Target: 3H domain-containing protein from Clostridium, possibly one domain of it: MRAKGENIIATPDGYSLIEKNNRYRDVIVTKHSNEDLKREMEIIVKYGGIIEDVIISHSVYGEITGSIMVKNLNDLNKFLERYNSNDTIPLSMLTNGIHMHIISSIDKESMELIKKELKDEGFLI
Starting binder, a 63-residue minibinder: SNSSEIRAEIATIKNLIKAIIRRIRRLLRSPDAKDPRTRRLIRRLAEVAEELAEILEELEKQQ

This is the structural model for those sequences.
């Protein structure tokens, strides 16, 4: 795709090239208790962030990664509902600690606001 | 007192660095590898891995 034509095109892979090229993607690593997971994600979506991936590394279960595309509070609530309903060992114990997100925002300024609030809450490492 | 917590944190960070390297390799093999957004994401992943390696070094001094 040429840059001139790329700004407007919807593609078979389900994404507009404009949206791909215009969103500011970043990587964050957070550490917090399980009780703070919802608040971390709420901060991200509050500023228009999309949580594209969650990457968790566990000493016994290894790398756990998921493409989740959480864009708003409704998506977040559905995600948490699924996670909390799943097993004899809550998935929340697997997220109690350090994990990584790939997130995107409309622009760099929004990402800086997200990171500032996450840092102010003590979640960023 | 906190020795087992530090050991667990070290293991988690080592595994996360490995996961980052695997993600970088996957992105480098993708059809989008030359796309500027993908190249920036790869750079950010590499920077995060470097930051985690620095944290790892500090934690290992505490053992």
């Amino acid at each position: 795709m040429r840059a001139k034509g790329e700004n407007i095109i919807a593609t078979p892979d389900g994404y507009s090239l404009i949206e791909k090229n215009n969103r500011y993607r970043d990587v964050i690593v957070t550490k917090h208790s399980n009780e703070d997971l919802k608040r971390e994600m709420e901060i991200i979506v509050k500023y228009g962030g999309i949580i594209e991936d969650v990457i968790i590394s566990h000493s016994v279960y290894g790398e756990i990664t998921g493409s989740i595309m959480v864009k708003n509070l409704n998506d977040l609530n559905k995600f948490l509902e699924r996670y909390n309903s799943n097993d004899t060992i809550p998935l929340s114990m697997l997220t109690n600690g350090i994990h990584m997100h790939i997130i995107s925002s409309i622009d760099k300024e929004s990402m800086e606001l997200i990171k500032k609030e996450l840092k102010d809450e003590g979640f960023l490492i | 007192s906190n020795s087992s917590e530090i050991r667990a944190e070290i293991a988690t960070i080592k595994n996360l660095i490995k996961a980052i390297i695997r993600r970088i390799r996957r992105l480098l093999r993708s059809p989008d590898a030359k796309d500027p957004r993908t190249r920036r994401l790869i750079r950010r992943l590499a920077e995060v891995a470097e930051e985690l390696a620095e944290i790892l070094e500090e934690l290992e001094k505490q053992q």
Every structure and binding effect described here is inferred by computation, not observed in an experiment.

Problem: Take the starting design as the first parent sequence and make N15R/A19E/R37E/V48I. On helix 1, N15 lightly touches S57, H58 and S59 of the target, and A19 packs on E63. On helix 2, R37 packs on K20 and N21 and hydrogen-bonds to the backbone of K20, while V48 packs on V27. What happens?

Solution: The design is predicted to bind far more weakly, so the parent sequence stays. The model gives no trustworthy placement, hence no new contacts to read. A19E does bring an acid towards the target's acidic E63, so repulsion may contribute, though four mutations share the result.

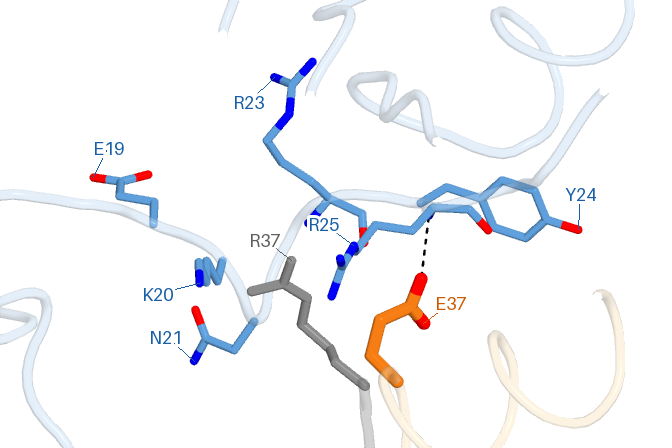
R37E in close-up, with the old side chain gray, the new one orange and target residues, including K20, N21 and Y24, blue. Each close-up shows one of several predicted models, with close polar atoms joined by dashes; a bond that most other predictions lack is treated as absent in the text.

Problem: Now try I13L/R23E/R37I/L52F on the same parent sequence. I13 sits near target I98. R23, also on helix 1, forms a salt bridge with D53 and a hydrogen bond to T65. On helix 2, R37 holds K20 and N21 as before, and L52 packs on V29. Does the set help?

Solution: It ranks far lower and is dropped. Again the binder cannot be placed reliably. R23E swaps a positive charge for a negative one facing D53, a likely penalty, but the trial cannot separate it from its companions.

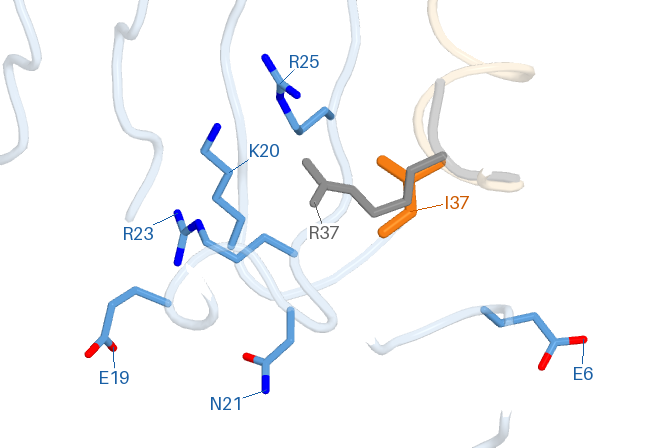
R37I in close-up, with target residues K20, N21 and R23 among those drawn.

Problem: Consider one mutation alone, R40L. In the parent sequence, R40 on helix 2 packs on target Y24 and hydrogen-bonds to the backbone of R25. What does leucine do here?

Solution: The mutation is predicted to be strongly deleterious, and R40 remains. No dependable pose emerges for L40. Leucine's side chain is nonpolar and cannot hydrogen-bond, which may be part of the cost.

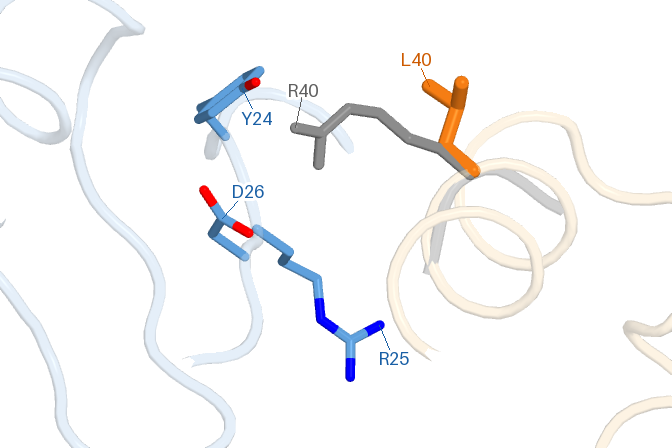
R40L in close-up, beside target residues Y24, R25 and D26.

Problem: Next comes T12A/N15H/E51T. On helix 1, T12 packs on target I98 and N15 grazes S57, H58 and S59. E51, on helix 2, has no steady target contact. How does the trio rank?

Solution: It ranks higher, and all three mutations pass into a new parent sequence. Yet the contacts do not explain the gain: A12 only grazes S57 and I98, H15 lightly meets S57 and G62, and T51 still has no steady partner.

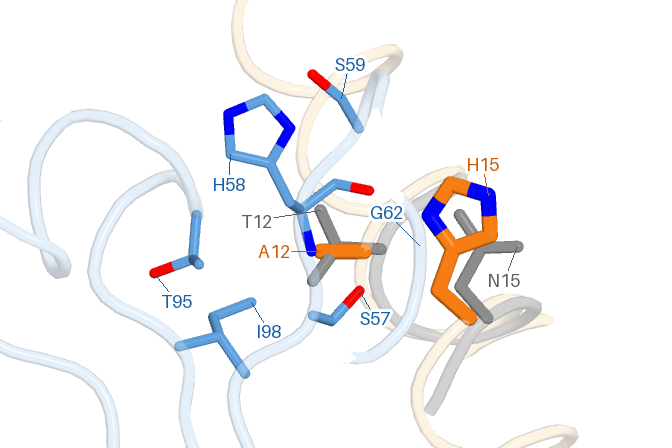
T12A and N15H in close-up, with target residues including S57, G62 and I98.

Problem: What of N2T, in the loop at the start of the binder? N2 makes no steady contact with the target.

Solution: The mutation is predicted to be neutral, and the parent sequence is kept. T2 makes no steady contact either, which fits a position away from the interface.

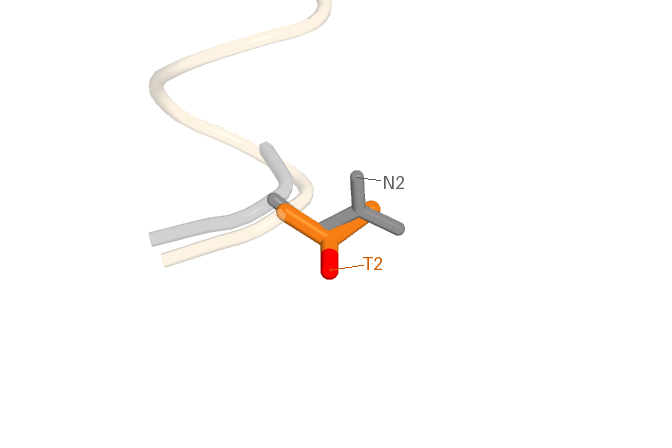
N2T in close-up, where no target residue is close enough to be drawn.

Problem: Try H15Y/R22A/R40G. On helix 1, H15 lightly meets S57 and G62, and R22 forms a salt bridge with E63. On helix 2, R40 packs on Y24 and hydrogen-bonds both to Y24 and to the backbone of R25. What is the net effect?

Solution: The design is predicted to bind far more weakly, and none of it is retained. Y15 does pack on S57 and S59, but A22 and G40 have no steady target contacts. Losing two charged side chains probably outweighs what tyrosine gains.

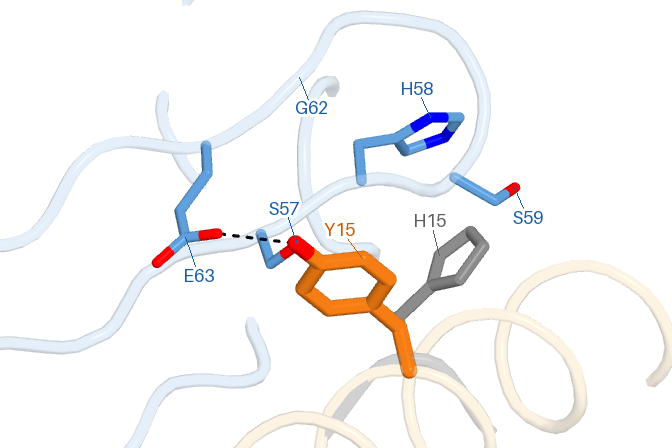
H15Y in close-up, with target residues including S57, S59 and G62.

Problem: Suppose the positive charge at position 40 is kept, with R40K alone. The parent's R40 has the same packing and two hydrogen bonds just described. Is lysine an equal substitute?

Solution: No: it ranks far lower, and arginine stays. K40 still packs on Y24, but both hydrogen bonds are gone. L16 and L45 pick up packing elsewhere, while E9 loses its contact with I98. Positive charge alone seems not to be enough here.

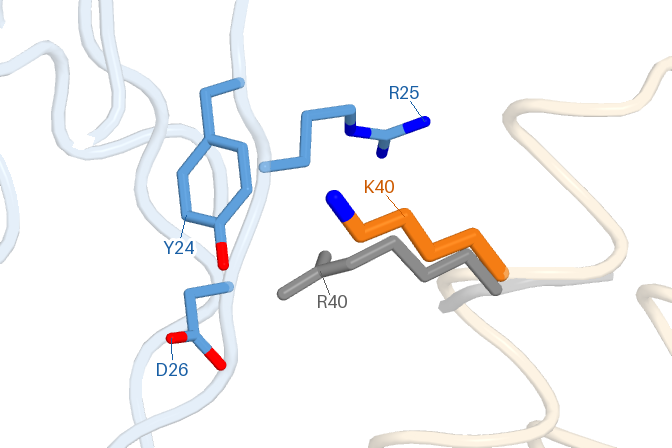
R40K in close-up, beside target residues Y24, R25 and D26.

Problem: Look at E5Q/E9R/D35N/R44F. On helix 1, E5 sits near K31, and E9 forms a salt bridge with K31 while packing on I98. D35 is in the loop, without steady contact. On helix 2, R44 packs on and forms a salt bridge with D26, hydrogen-bonds to the backbone of V27, and lies close to the like-charged K115. What follows?

Solution: A large predicted loss follows, and the parent sequence stands. The variant has no credible pose. E9R would set a positive charge against K31, a plausible source of repulsion, but the four mutations are not separated.

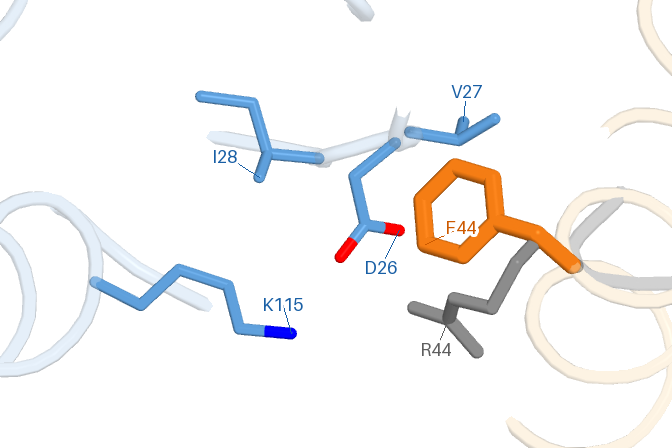
R44F in close-up, the variant laid onto the earlier design's pose, near target residues D26, V27 and K115.

Problem: Consider E5S/R22K/L41H/L52R. E5 sits near K31 and R22 pairs with E63, both from helix 1. On helix 2, L41 packs on R25 and L52 on V29. Where does the design land?

Solution: It is predicted to bind about as tightly as its parent sequence, which is retained. None of the four new residues has a steady target contact, but the binder also adopts a different pose. The contacts therefore don't explain the tie, and it says little about each position in the original pose.

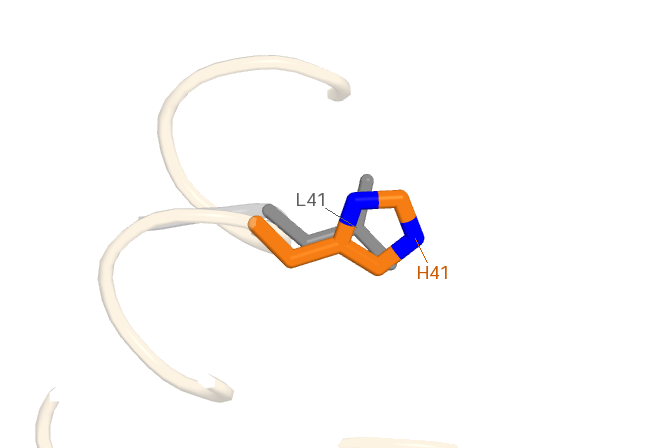
L41H in close-up, the old binder laid onto the new pose, with no target residue close enough to be drawn.

Problem: Take L41F by itself. L41 on helix 2 packs on target R25. What does an aromatic ring change?

Solution: The mutation is predicted to be beneficial, and F41 joins the parent sequence. F41 packs on R25, D26 and I102. Elsewhere, H15 gains a hydrogen bond to S57 and packing on G62, and L16 packs on M100. The larger side chain probably covers more of the target.

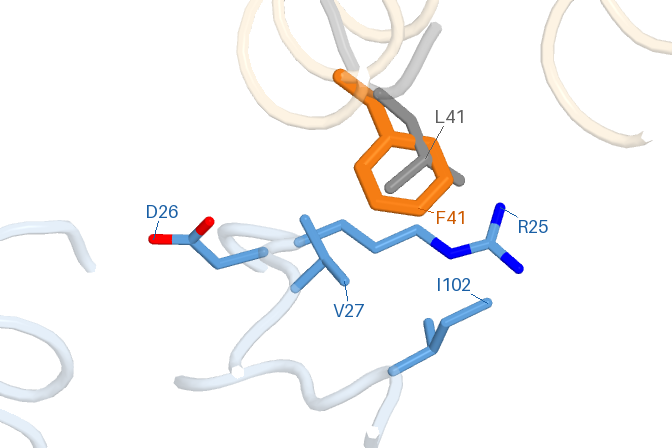
L41F in close-up, beside target residues R25, D26, V27 and I102.

Problem: Now test E5S/E9Q/F41I. On helix 1, E5 lies near N96, and E9 keeps its salt bridge with K31 and packing on I98. F41 packs on R25, D26 and I102.

Solution: The design ranks far lower, leaving the parent sequence unchanged. Its pose cannot be trusted. Glutamine is uncharged and cannot keep the salt bridge with K31, which may matter, but isoleucine at 41 could be at fault too.

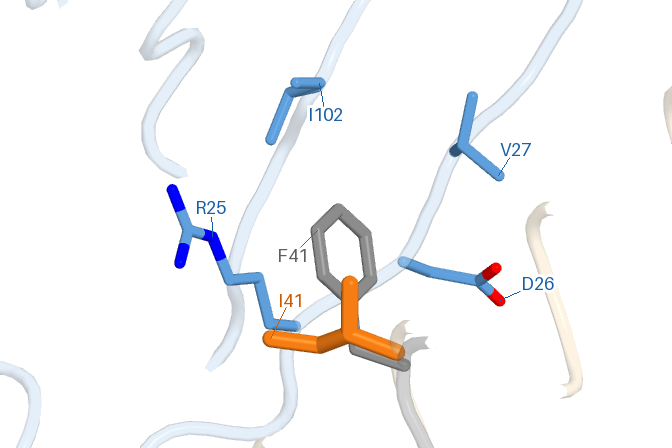
F41I in close-up, the variant laid onto the earlier design's pose, near target residues R25, D26 and I102.

Problem: What about L16F/R40F/F41L? L16 on helix 1 packs on I55 and M100. R40 packs on Y24, and F41 on R25, D26 and I102.

Solution: The combination is predicted to be severely deleterious and is not carried forward. No firm placement is available. Phenylalanine is bulkier than leucine and may not fit at 16, though the other two mutations are equally open to blame.

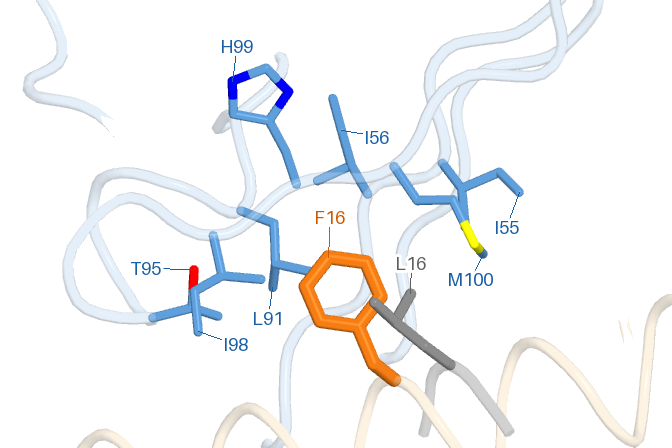
L16F in close-up, with target residues including I55, I98 and M100.

Problem: Try E9R/A11Q/F41N. E9 pairs with K31 and packs on I98, A11 on helix 1 lightly touches S57, and F41 makes its three packing contacts.

Solution: Predicted binding is far weaker, and the parent sequence holds. The model settles on no reliable pose. Asparagine is small and polar, a poor replacement for a ring packed against I102, but its share of the loss is unknown.

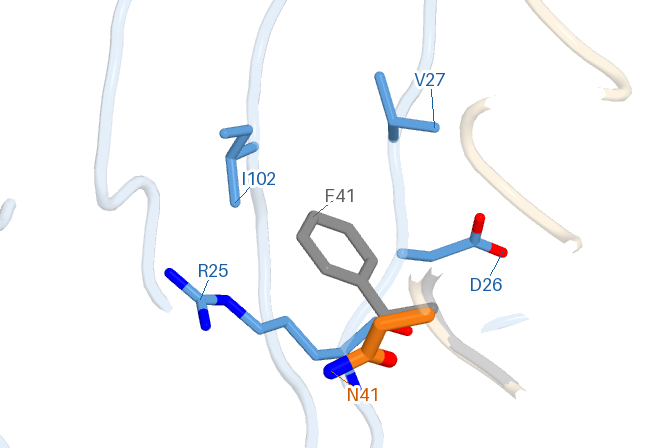
F41N in close-up, the variant laid onto the earlier design's pose, near target residues R25, D26 and I102.

Problem: Consider A11L/L16V/F41D/I55Q. A11 lightly touches S57, L16 packs on I55 and M100, and F41 packs as before. The binder's own I55, near the end of helix 2, just reaches target I125.

Solution: This design too ranks far lower, and all four mutations are set aside. Its placement is unreliable. Valine is smaller than leucine and would probably fill less space at 16, one possible factor among several.

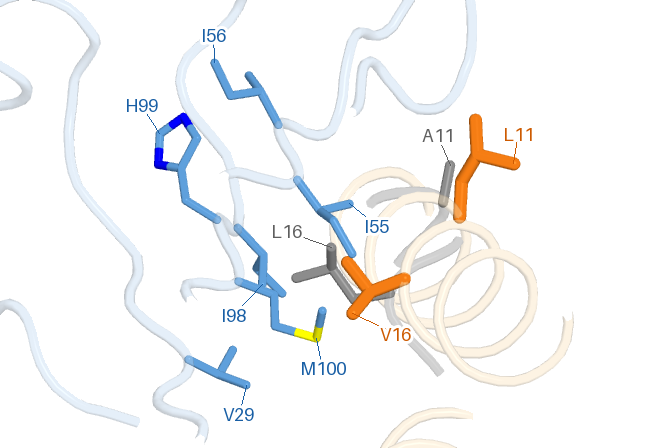
L16V and A11L in close-up, with target residues including V29, I55, I98 and M100.

Problem: Next, I13T/L45W/V48A/I55H. I13 has no steady contact. On helix 2, L45 and V48 both pack on V27, and binder I55 lightly touches I125. What does the exchange do?

Solution: It is predicted to bind more tightly and becomes the parent sequence. W45 packs on V27, I55, M100 and I102, H55 packs on I125, A48 still packs on V27, and T13 only grazes I98. L16 gains S57 and I98, while E9 packs on K31 but no longer on I98. Tryptophan's large aromatic surface is a likely contributor, though not an isolated one.

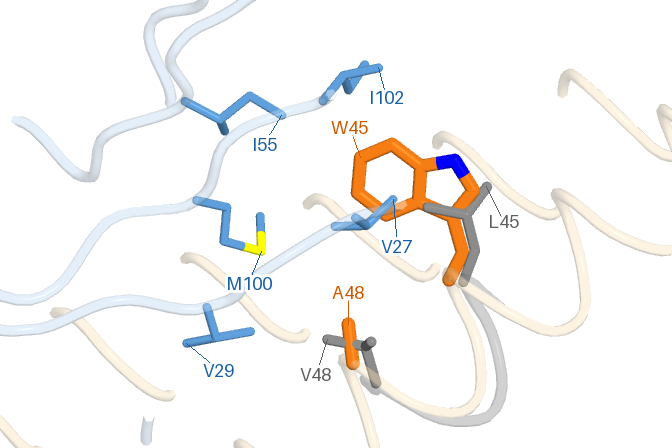
L45W and V48A in close-up, with target residues V27, V29, I55, M100 and I102.

Problem: Try A8S/L16I/L52F. On helix 1, A8 makes a hydrogen bond to N96 through its own backbone, and L16 packs on I55, I56, S57, I98 and M100. L52 packs on V29 and I98.

Solution: The set is predicted to be strongly deleterious, so the parent sequence remains. No pose stands out as dependable. Isoleucine matches leucine in size but is branched differently, so shape at 16 may matter. L52F is an equally open suspect.

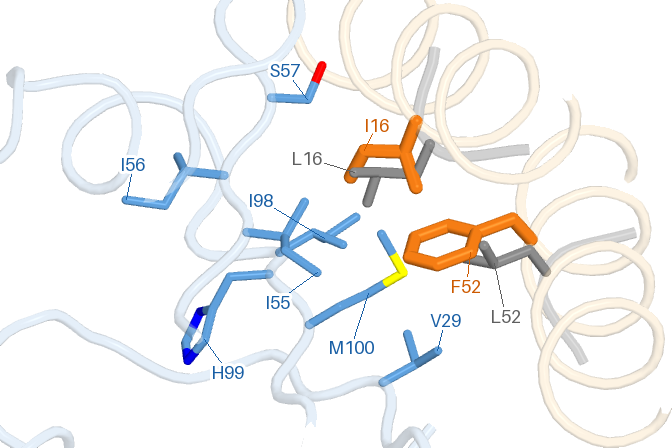
L16I and L52F in close-up, with target residues including V29, I55, I98 and M100.

Problem: Keep L16I and L52F but pair them with A48H instead: L16I/A48H/L52F. A48 packs on V27, and the two leucines make the contacts just listed.

Solution: The design again ranks far lower and is rejected, with no reliable placement. Histidine is larger and more polar than alanine, which may suit the spot beside V27 poorly. The shared pair, L16I and L52F, could also account for the loss.

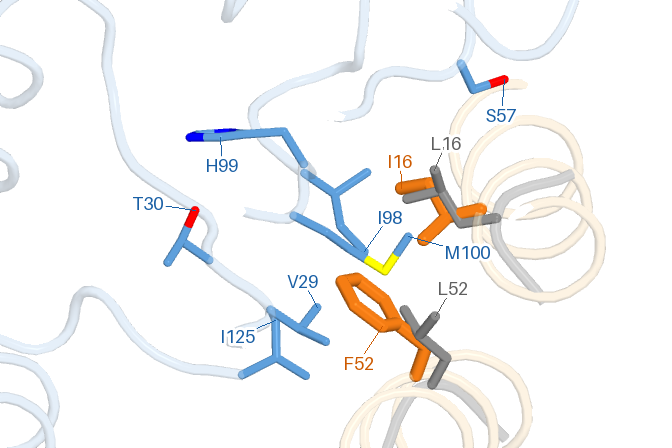
L16I and L52F in close-up, the variant laid onto the earlier design's pose, near target residues V29, I98 and M100.

Problem: Finally, L16Q/R37L/F41L. L16 has its five packing partners, R37 packs on N21 and hydrogen-bonds to its backbone, and F41 packs on R25, V27 and I102.

Solution: Predicted binding falls sharply, and the parent sequence survives. Q16 hydrogen-bonds to the backbone of S57 and I98 but no longer packs on I55 or I56. L37 has no steady contact, and L41 only grazes R25 and V27. The new hydrogen bonds probably do not repay the lost packing.

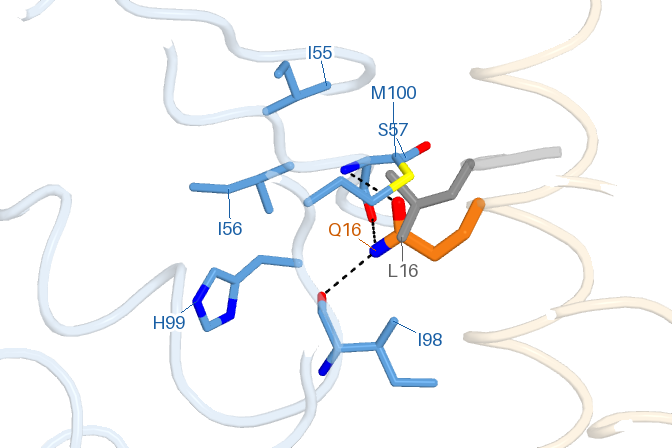
L16Q in close-up, with target residues including I55, I56, S57, I98 and M100.

The overall best is therefore the parent sequence carrying T12A/I13T/N15H/L41F/L45W/V48A/E51T/I55H, predicted to bind far more tightly than the start: SNSSEIRAEIAATKHLIKAIIRRIRRLLRSPDAKDPRTRRFIRRWAEAAETLAEHLEELEKQQ

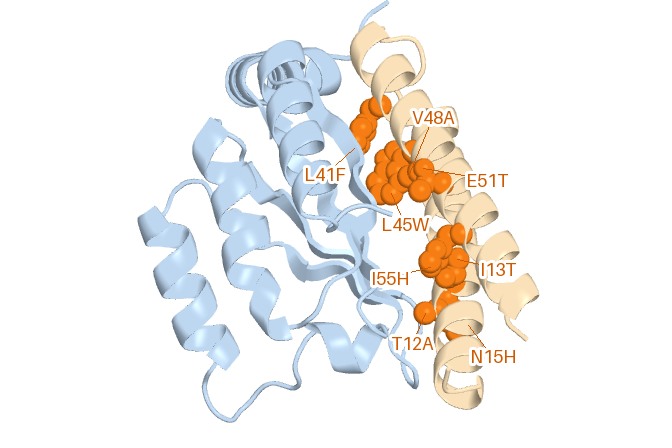
The whole final complex, target pale blue and binder pale orange, with side chains that differ from the start shown as orange spheres.

So what does this target want from a binder? The predictions favor a nonpolar centre with charged and polar contacts around it. At 41, phenylalanine over leucine is the clearest gain, since it was tested alone. W45 spans V27, I55, M100 and I102, but its benefit is not separated from its companions'. Leucine is the safest choice at 16: phenylalanine, valine, isoleucine and glutamine all appear in losing sets, never alone. L52 is best left as it is, though its evidence is also mixed.

Around that centre, keep arginine at 40, where leucine and lysine each fail alone. Its hydrogen bonds are not listed in every later parent sequence, so the exact reason stays open. Keep E9 facing K31, R44 facing D26, and R23 near T65; avoid reversing charge at 9 or 23. R37, which reaches N21, also merits keeping, though its replacements were never tested alone. R22 pairs with E63, but the tie containing R22K leaves its importance uncertain. Position 2, away from the interface, appears free to vary.